The target is DNA-directed RNA polymerases I, II, and III subunit RPABC1.

Target sequence: MDDEEETYRLWKIRKTIMQLCHDRGYLVTQDELDQTLEEFKAQFGDKPSEGRPRRTDLTVLVAHNDDPTDQMFVFFPEEPKVGIKTIKVYCQRMQEENITRALIVVQQQVGTPARPTSLVDMAPKYILEQFLQQELLINITEHELVPEHVVMTKEEMTELLARYKLRENQLPRIQAGDPVARYFGIKRGQVVKIIRPSETAGRYITYRLVQ

Starting nanobody: EVQLVESGGGVVQPGGSLRLSCAASGFTSITLVMYWYRQAAGIERELIASIDSYGITKYVDSVKGRFTISRDNSENTMYLQMNSLRAEDTGLYYCARWALVFGPDDPDSLTLDMYWGQGTLVTVSS

Modelled complex:
């Protein structure tokens, strides 16, 4: 019983991760995006209590569609709380494989995880993002109430500001900690276009500066 | 702000039962996971049960088979049915939600966070 439920949860979490990778512009095949629960069980197993799968079996490595040297890991640590030792192991693996970005899907963490000081000191261009697995149980960007968010390029932002005769500081803001901003990995200084449906106008569009 | 209010705590004899309720009110929100925590005197708050948006439940071993988490169809109210209560079940019981909350004056401003109730006391003694 617990194995059946845990297998379902792992499938959903990994499915959201594959969608996230795809939506961030990484190469993810349609088969990977559409993996069914039965296909997940066939590939990874349905007895997590017996190590089938181990969480480490779920590791993802993807390359960006536009730049195959831009790669991202997604790690699934075995321990419920991720400590500095595990972070250092991941950073060493990233350094050895020349991969600069990773997501870490952590199990049971109440509150904000501590930022590892040694990672920042030793790997100035490496980016680690942490997600609690409960954040990934559903893809919030697909929820009916969550509007579409489109990350703008710098060129698109420049054109937007010129078109409306605006300065950057006149845009309304969205926090970098916003859950959709975190889903897309958006950094401070980028602009997101938010699109809402309208019964009369077809859609409403707003623009927000990430801060 | 989202407010969570627990009720149903009280004094009960060993082997007895209680049903706790947690009602939510406040701004528009999307609940991803609902939780019950408990805190015995001198001990850190511990997670004892959860139910996710798919209805999948998880329990700590000490309550498995005795406690049942559930929710109503609106997801506005969550319950914890506690059966076969033991003295070690005594403590302050908190409900919590991991939820996406929309800003009251800015629907494009979203927050994803843990929201907590105030707690309801359960005492199991003869």
């Amino acid at each position: 019983m617990d194995d059946e439920e845990e297998t379902y949860r792992l499938w959903k979490i990994r499915k959201t991760i594959m969608q996230l990778c795809h939506d961030r512009g990484y190469l993810v095949t349609q088969d990977e995006l559409d993996q069914t629960l039965e296909e997940f069980k066939a590939q990874f197993g349905d007895k997590p209590s017996e190590g089938r799968p181990r969480r480490t079996d779920l590791t993802v490595l993807v390359a960006h569609n536009d730049d195959p040297t831009d790669q991202m890991f997604v790690f699934f640590p075995e321990e419920p709380k991720v400590g500095i030792k595990t972070i250092k192991v991941y950073c060493q693996r990233m350094q050895e494989e020349n991969i600069t970005r990773a997501l870490i899907v952590v199990q049971q963490q109440v509150g904000t995880p501590a930022r590892p000081t040694s990672l920042v000191d030793m790997a100035p261009k490496y980016i680690l993002e942490q997600f609690l697995q409960q954040e990934l149980l559903i893809n919030i960007t697909e929820h009916e109430l969550v509007p579409e968010h489109v990350v703008m390029t710098k060129e698109e932002m420049t054109e937007l500001l010129a078109r409306y005769k605006l300065r950057e500081n006149q845009l309304p803001r969205i926090q970098a900690g916003d859950p959709v901003a975190r889903y897309f990995g958006i950094k401070r200084g980028q602009v997101v276009k938010i699109i809402r449906p309208s019964e009369t106008a077809g859609r409403y569009i707003t623009y927000r500066l990430v801060q | 702000e989202v407010q969570l209010v627990e009720s149903g705590g009280g004094v009960v004899q060993p082997g007895g039962s209680l049903r706790l309720s947690c009602a939510a009110s406040g701004f528009t929100s999307i609940t991803l996971v609902m939780y019950w925590y408990r805190q015995a005197a001198g001990i850190e708050r511990e997670l004892i049960a959860s139910i996710d948006s798919y209805g999948i439940t998880k329990y700590v071993d000490s309550v498995k088979g005795r406690f049942t988490i559930s929710r109503d169809n609106s997801e506005n109210t969550m319950y914890l049915q506690m059966n076969s209560l033991r003295a070690e079940d005594t403590g302050l019981y908190y409900c919590a939600r991991w939820a996406l909350v929309f800003g009251p004056d800015d629907p494009d401003s979203l927050t994803l966070d843990m929201y907590w109730g105030q707690g309801t006391l359960v005492t199991v003694s003869s």

All structures and outcomes here are computed predictions, not measurements.

What happens to the starting nanobody with P107T+L112K in CDR3? It ranks far worse, so the start remains the running best. Binder Pro107 originally makes a backbone hydrogen bond to target Arg196, and binder Leu112 rests against target Glu135 and Pro179. The mutant cannot be placed reliably, and neither mutation can be blamed alone.

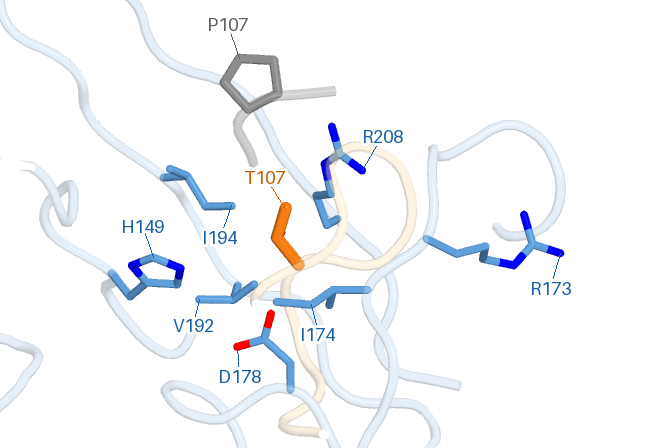
P107T on the earlier pose, with the old side chain gray, the new one orange and target residues, including Ile174, Asp178 and Ile194, blue. Only one of the repeated predictions is pictured each time, with dashes for its possible hydrogen bonds; some don't hold up in repeat predictions, and the text doesn't count them.

How does Y54H in CDR2 fare? Predicted binding improves, making this the running best. Like tyrosine, histidine lies against target Tyr8 and Lys12 and hydrogen-bonds to the Leu137 backbone. It gives up contact with target Ile138 and a hydrogen bond to Lys12, while binder Val33 gains contact with target Gln134. The smaller ring may let the nanobody settle more comfortably.

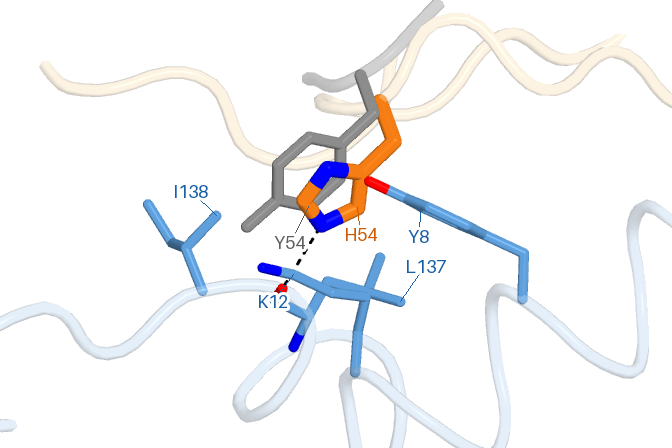
Y54H beside target Tyr8, Lys12, Leu137 and Ile138.

What about S29T+F102Y, in CDR1 and CDR3? The calculation strongly disfavors the pair. In the running best, binder Ser29 only grazes target Leu145, while binder Phe102 packs against it. A tyrosine hydroxyl may suit that greasy spot poorly, but with two mutations and no dependable pose, this is conjecture.

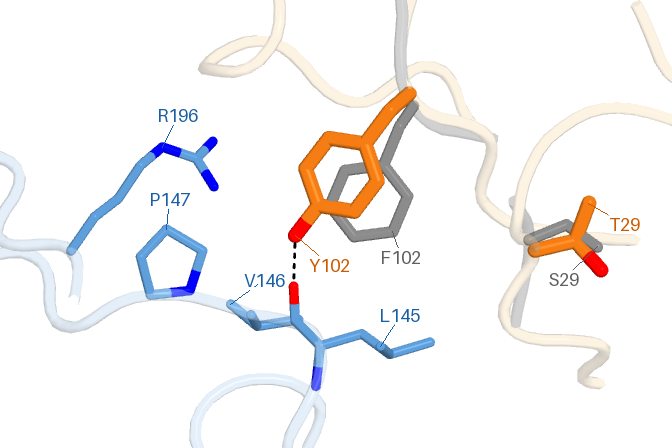
S29T+F102Y with target Leu145, Val146, Pro147 and Arg196.

Where does F102Y+P107E, all within CDR3, rank? Far below the running best. It alters both the ring against target Leu145 and the proline whose backbone bonds to target Arg196, and no convincing complex emerges. Both designs containing F102Y fare badly, though neither tests it alone.

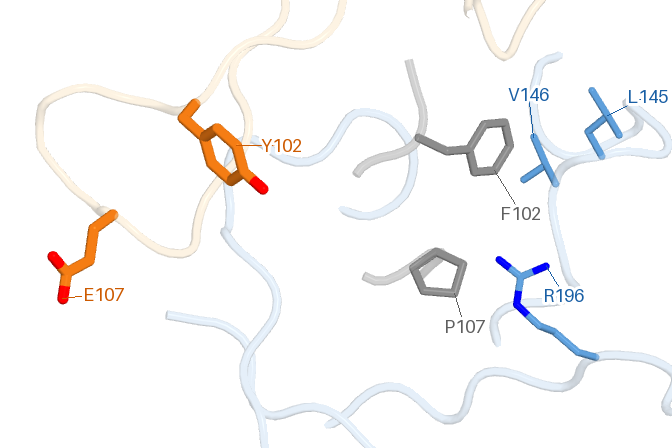
F102Y+P107E on the earlier pose, near target Leu145, Val146 and Arg196.

What does the model make of S53A+I56T in CDR2? It finds this design much less likely to bind. Beforehand, binder Ser53 brushes target Leu137 and Ile138, and binder Ile56 lies along a target helix at Glu5, Tyr8 and Arg9. Threonine would offer that helix less nonpolar surface, but the mutant's placement is too uncertain to show a cause.

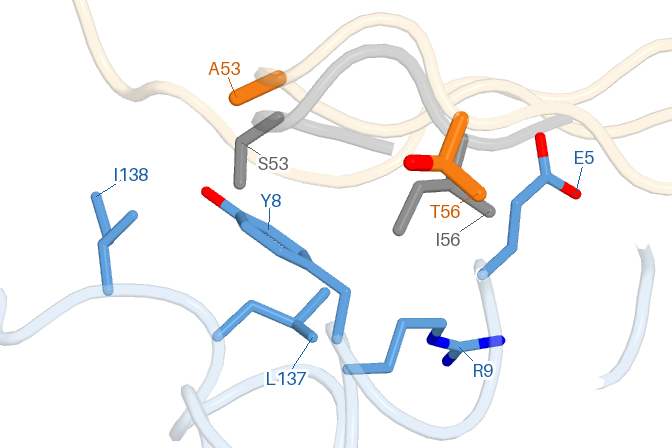
S53A+I56T on the earlier pose, with target Glu5, Tyr8, Arg9, Leu137 and Ile138.

And S53A+L110T, spanning CDR2 and CDR3? The modelled interface improves, and both mutations join the running best. Binder Leu110 touched target Pro179 and made a backbone hydrogen bond to Asp178. Threonine loses that packing but keeps the bond and adds another to Asp178, a natural partner for a hydroxyl. Binder Ala53 stays peripheral, and binder Thr28 now meets target Leu145. The added bond plausibly helps, although this design cannot separate the mutations.

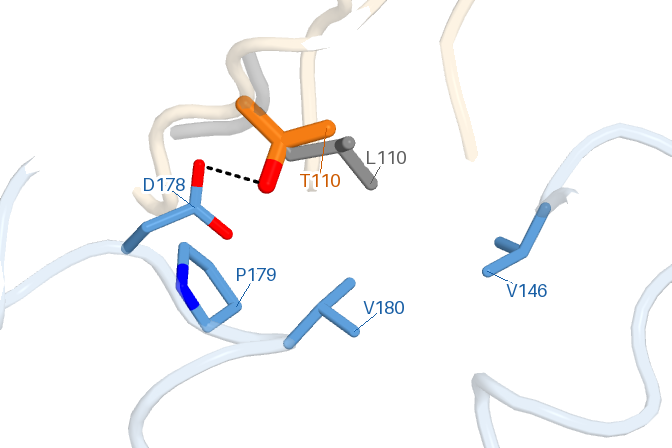
L110T with target Val146, Asp178, Pro179 and Val180.

How do the aspartates of I56D+T110D affect things? Predicted binding is sharply reduced. Binder Ile56 was against target Glu5 and Arg9, and binder Thr110 was bonded to target Asp178. Each new carboxylate would therefore land near an acidic residue, which suggests repulsion, though there is no trustworthy pose to check.

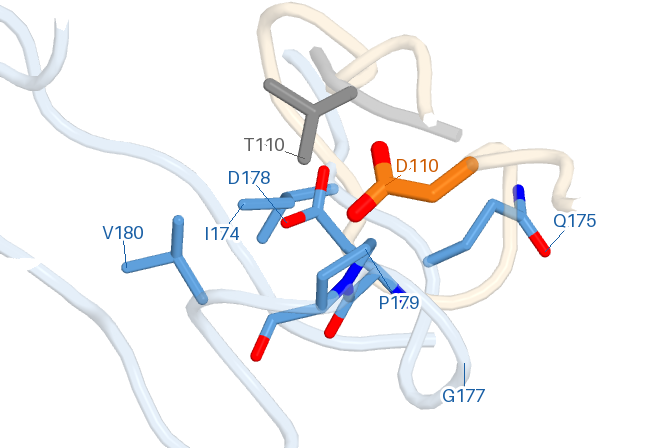
T110D on the earlier pose, near target Asp178, Pro179 and Val180.

What comes of S29N+S50N, in CDR1 and CDR2? Predicted binding is essentially unchanged, and the pair is not kept. Binder position 29 skims target Leu145 with either side chain, and binder position 50 has no lasting contact before or after. Both probably lie too far out for these swaps to matter.

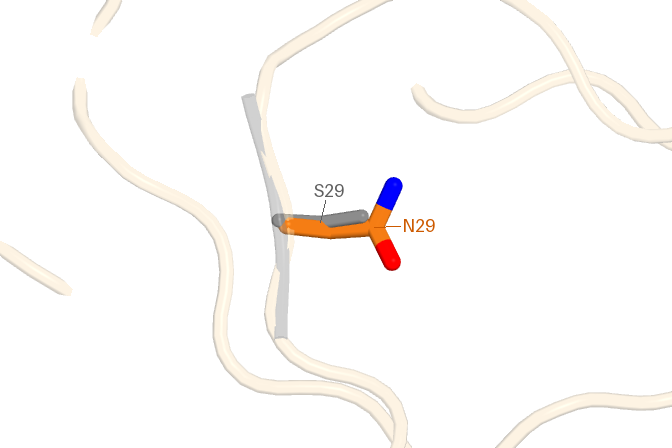
S29N, with no target residue near enough to draw.

What if T110L puts leucine back? The design ranks far worse. The hydrogen bonds to target Asp178 disappear and the nanobody shifts. Binder Thr28 leaves target Leu145, binder Asp52 loses its salt bridge to target Arg9, and binder Asp108 stops packing against target Arg208. Because binder Ala53 remains, this isolates the value of threonine at 110, which appears to steady the wider interface.

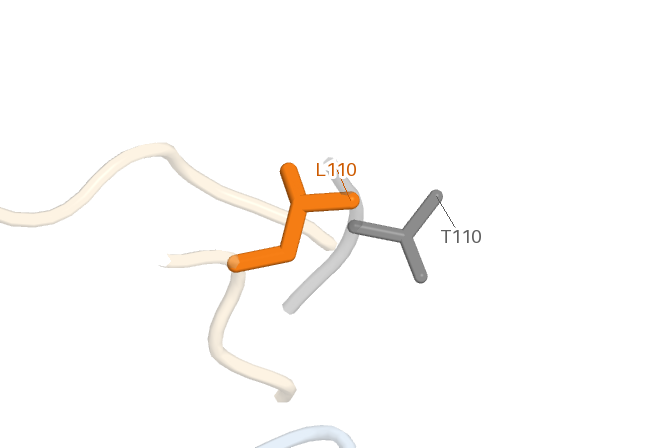
T110L, with the old binder overlaid on the new pose and no target residue in drawing range.

How does D52L+W98E, in CDR2 and CDR3, compare? The modelled interface deteriorates badly. Binder Leu52 still touches target Leu137 but cannot replace the salt bridge to Arg9. Binder Trp98 covered target Leu132, Gln134 and Glu135, whereas glutamate reaches only Gln134, albeit with a hydrogen bond. Either loss could contribute.

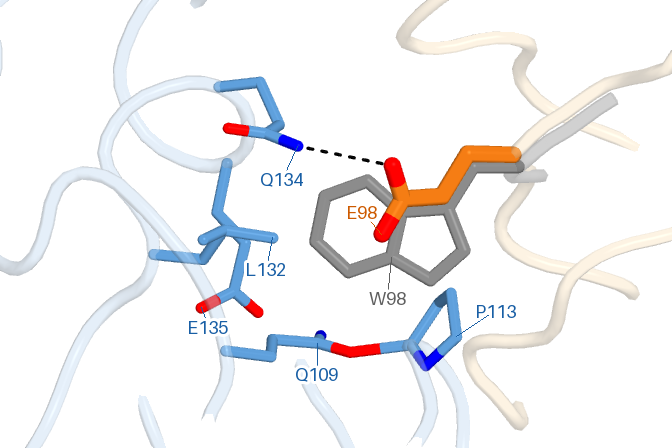
W98E with target Leu132, Gln134 and Glu135.

What is the effect of Y59F+W98F in the same loops? The calculation favors it, and it becomes the running best. Binder Phe98 covers target Leu132, Gln134 and Glu135 as tryptophan did, so a smaller aromatic ring seems sufficient. Binder position 59 makes no persistent contact either way, while binder Thr110 gains packing against target Pro179. The contacts do not reveal which mutation is responsible.

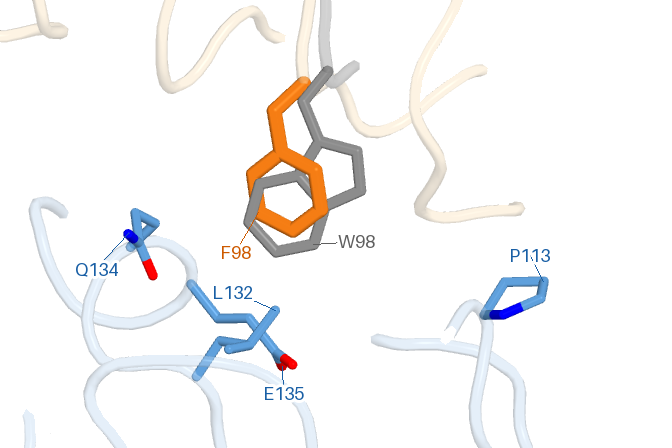
W98F with target Pro113, Leu132, Gln134 and Glu135.

What does P107D do in CDR3? It greatly reduces predicted binding. The backbone hydrogen bond to target Arg196 goes, the nanobody moves, and binder Asp106 loses its salt bridge to target Arg208. An acid might seem a good match for these arginines, but proline's rigidity may be what shapes the loop. That would also fit the designs with threonine or glutamate here.

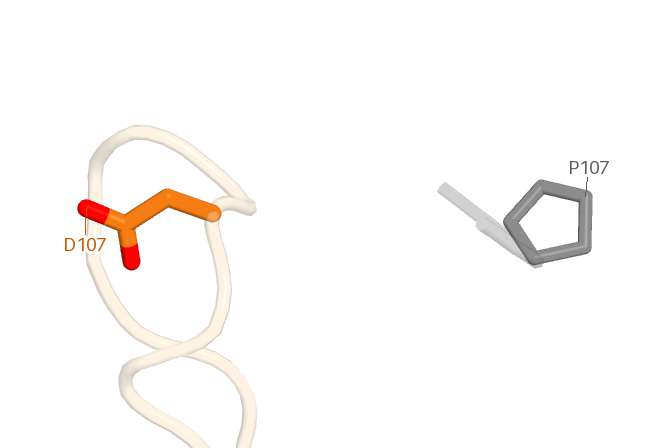
P107D, with the old binder overlaid on the new pose and no target residue close enough to show.

Where does D106E+T110L leave CDR3? By the model, this design is far less likely to bind. It lengthens the acid that pairs with target Arg208 and removes the hydroxyl that bonds to target Asp178. No reliable pose results. Since T110L was already costly alone, little can be concluded about D106E.

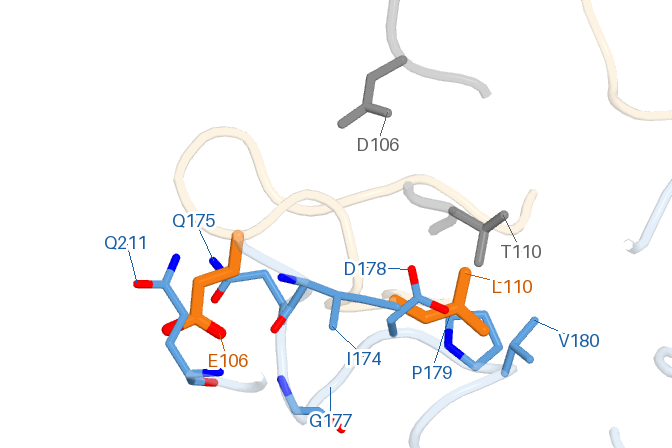
D106E+T110L on the earlier pose, near target Gln175, Asp178 and Pro179.

How about T57I+D108S, in CDR2 and CDR3? This pair is heavily disfavored by the calculation. Binder Thr57 hardly reaches target Glu5, but binder Asp108 forms salt bridges with target Arg196 and Arg208, hydrogen-bonds to Thr206 and touches Ile194. Losing that charge is the likelier cause, though it is not tested alone and the mutant's position is unresolved.

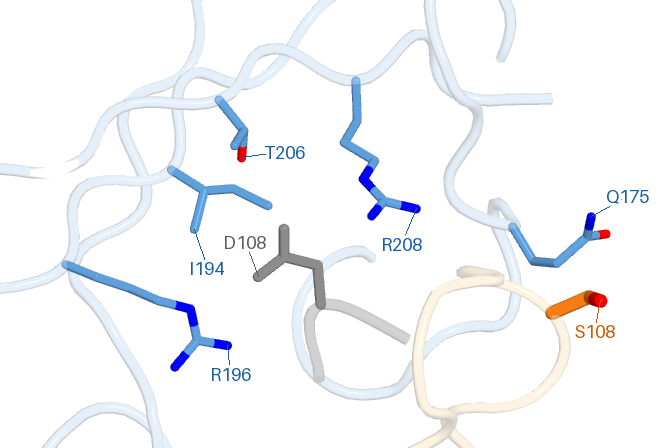
D108S on the earlier pose, with target Ile194, Arg196, Thr206 and Arg208.

What follows from I56T+F98K? A large drop in rank. Binder Thr56 retains isoleucine's contacts with target Glu5 and Arg9. Binder Lys98, however, only grazes target Gln109 and Leu132, abandoning the ring's packing on Leu132, Gln134 and Glu135, and binder Thr110 slips off target Pro179. As with glutamate, a charged chain seems a poor substitute for a flat ring.

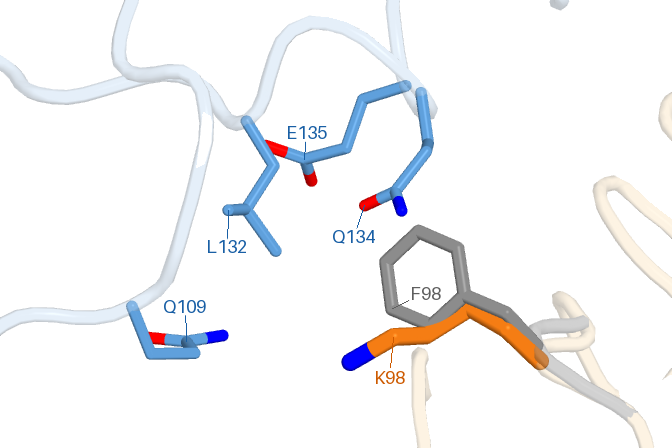
F98K with target Gln109, Leu132, Gln134 and Glu135.

How does L32Q in CDR1 turn out? It ranks worse than the running best. Leucine simply leans on target Ile138, while glutamine touches both Glu135 and Ile138 and hydrogen-bonds to their backbones. The extra contacts do not explain the result; perhaps they fail to repay the cost of stripping water from an amide.

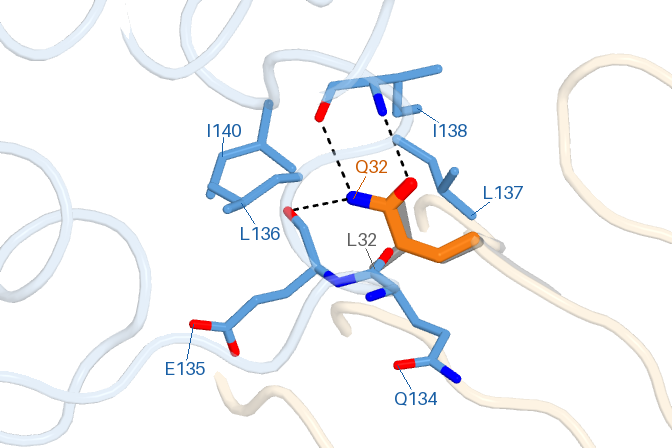
L32Q with target Glu135, Leu137, Ile138 and Ile140.

And S29F+H54E, in CDR1 and CDR2? Predicted binding is reduced. Binder Phe29, like serine, scarcely meets target Leu145. Binder Glu54 gains a salt bridge to target Lys12 and a hydrogen bond to Tyr8, but loses histidine's packing and backbone bond at Leu137. Binder Thr28 and Thr110 also part from target Leu145 and Pro179, respectively. The backbone bond, which both tyrosine and histidine make, may matter more than the new charge pair.

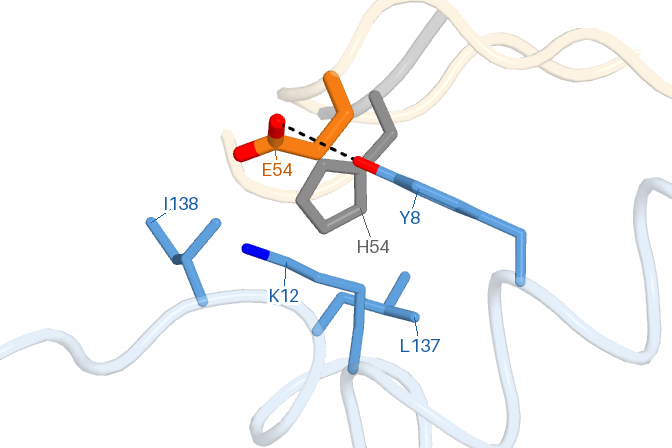
H54E with target Tyr8, Lys12, Leu137 and Ile138.

The best design overall carries S53A+Y54H+Y59F+W98F+L110T. It ranks far better than the start, and its interface is predicted with confidence.

Its sequence: EVQLVESGGGVVQPGGSLRLSCAASGFTSITLVMYWYRQAAGIERELIASIDAHGITKFVDSVKGRFTISRDNSENTMYLQMNSLRAEDTGLYYCARFALVFGPDDPDSTTLDMYWGQGTLVTVSS

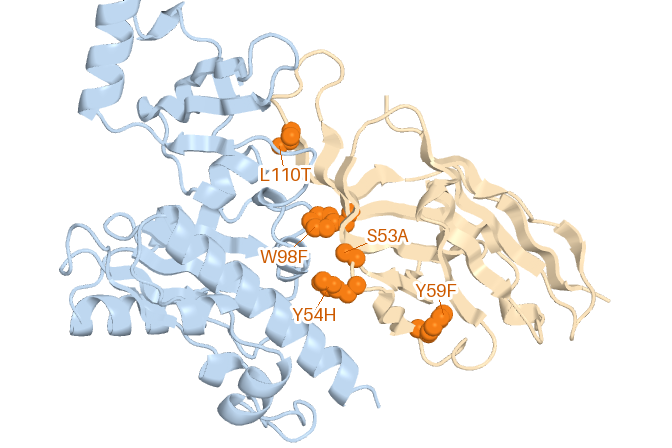
The final complex, with the target pale blue, the binder pale orange and side chains that differ from the start as orange spheres.

On this target, the predictions favor a CDR3 that combines precise polar contacts with nonpolar packing. Binder Asp106 pairs with target Arg208 and binder Asp108 with target Arg196 and Arg208, with proline preferred between the two acids. Threonine at binder position 110 supplies a hydroxyl for target Asp178, and an aromatic ring at 98 covers target Leu132, Gln134 and Glu135. Binder Leu100 and Leu112 meet target Pro179, while binder Phe102 lies against target Leu145 and Val146.

In the binder's other loops, the favored design has leucine at 32 against target Ile138, aspartate at 52 for target Arg9, histidine at 54 for the target's Leu137 backbone, and isoleucine at 56 beside target Glu5 and Arg9. Single mutations support the choices at 32, 54, 107 and 110; the rest depend on paired mutations or modelled contacts. The predictions argue against replacing binder Pro107 or Thr110, removing the acid at 52 or 108, putting a charge at 98, or making the nonpolar contacts more polar, even when that adds hydrogen bonds.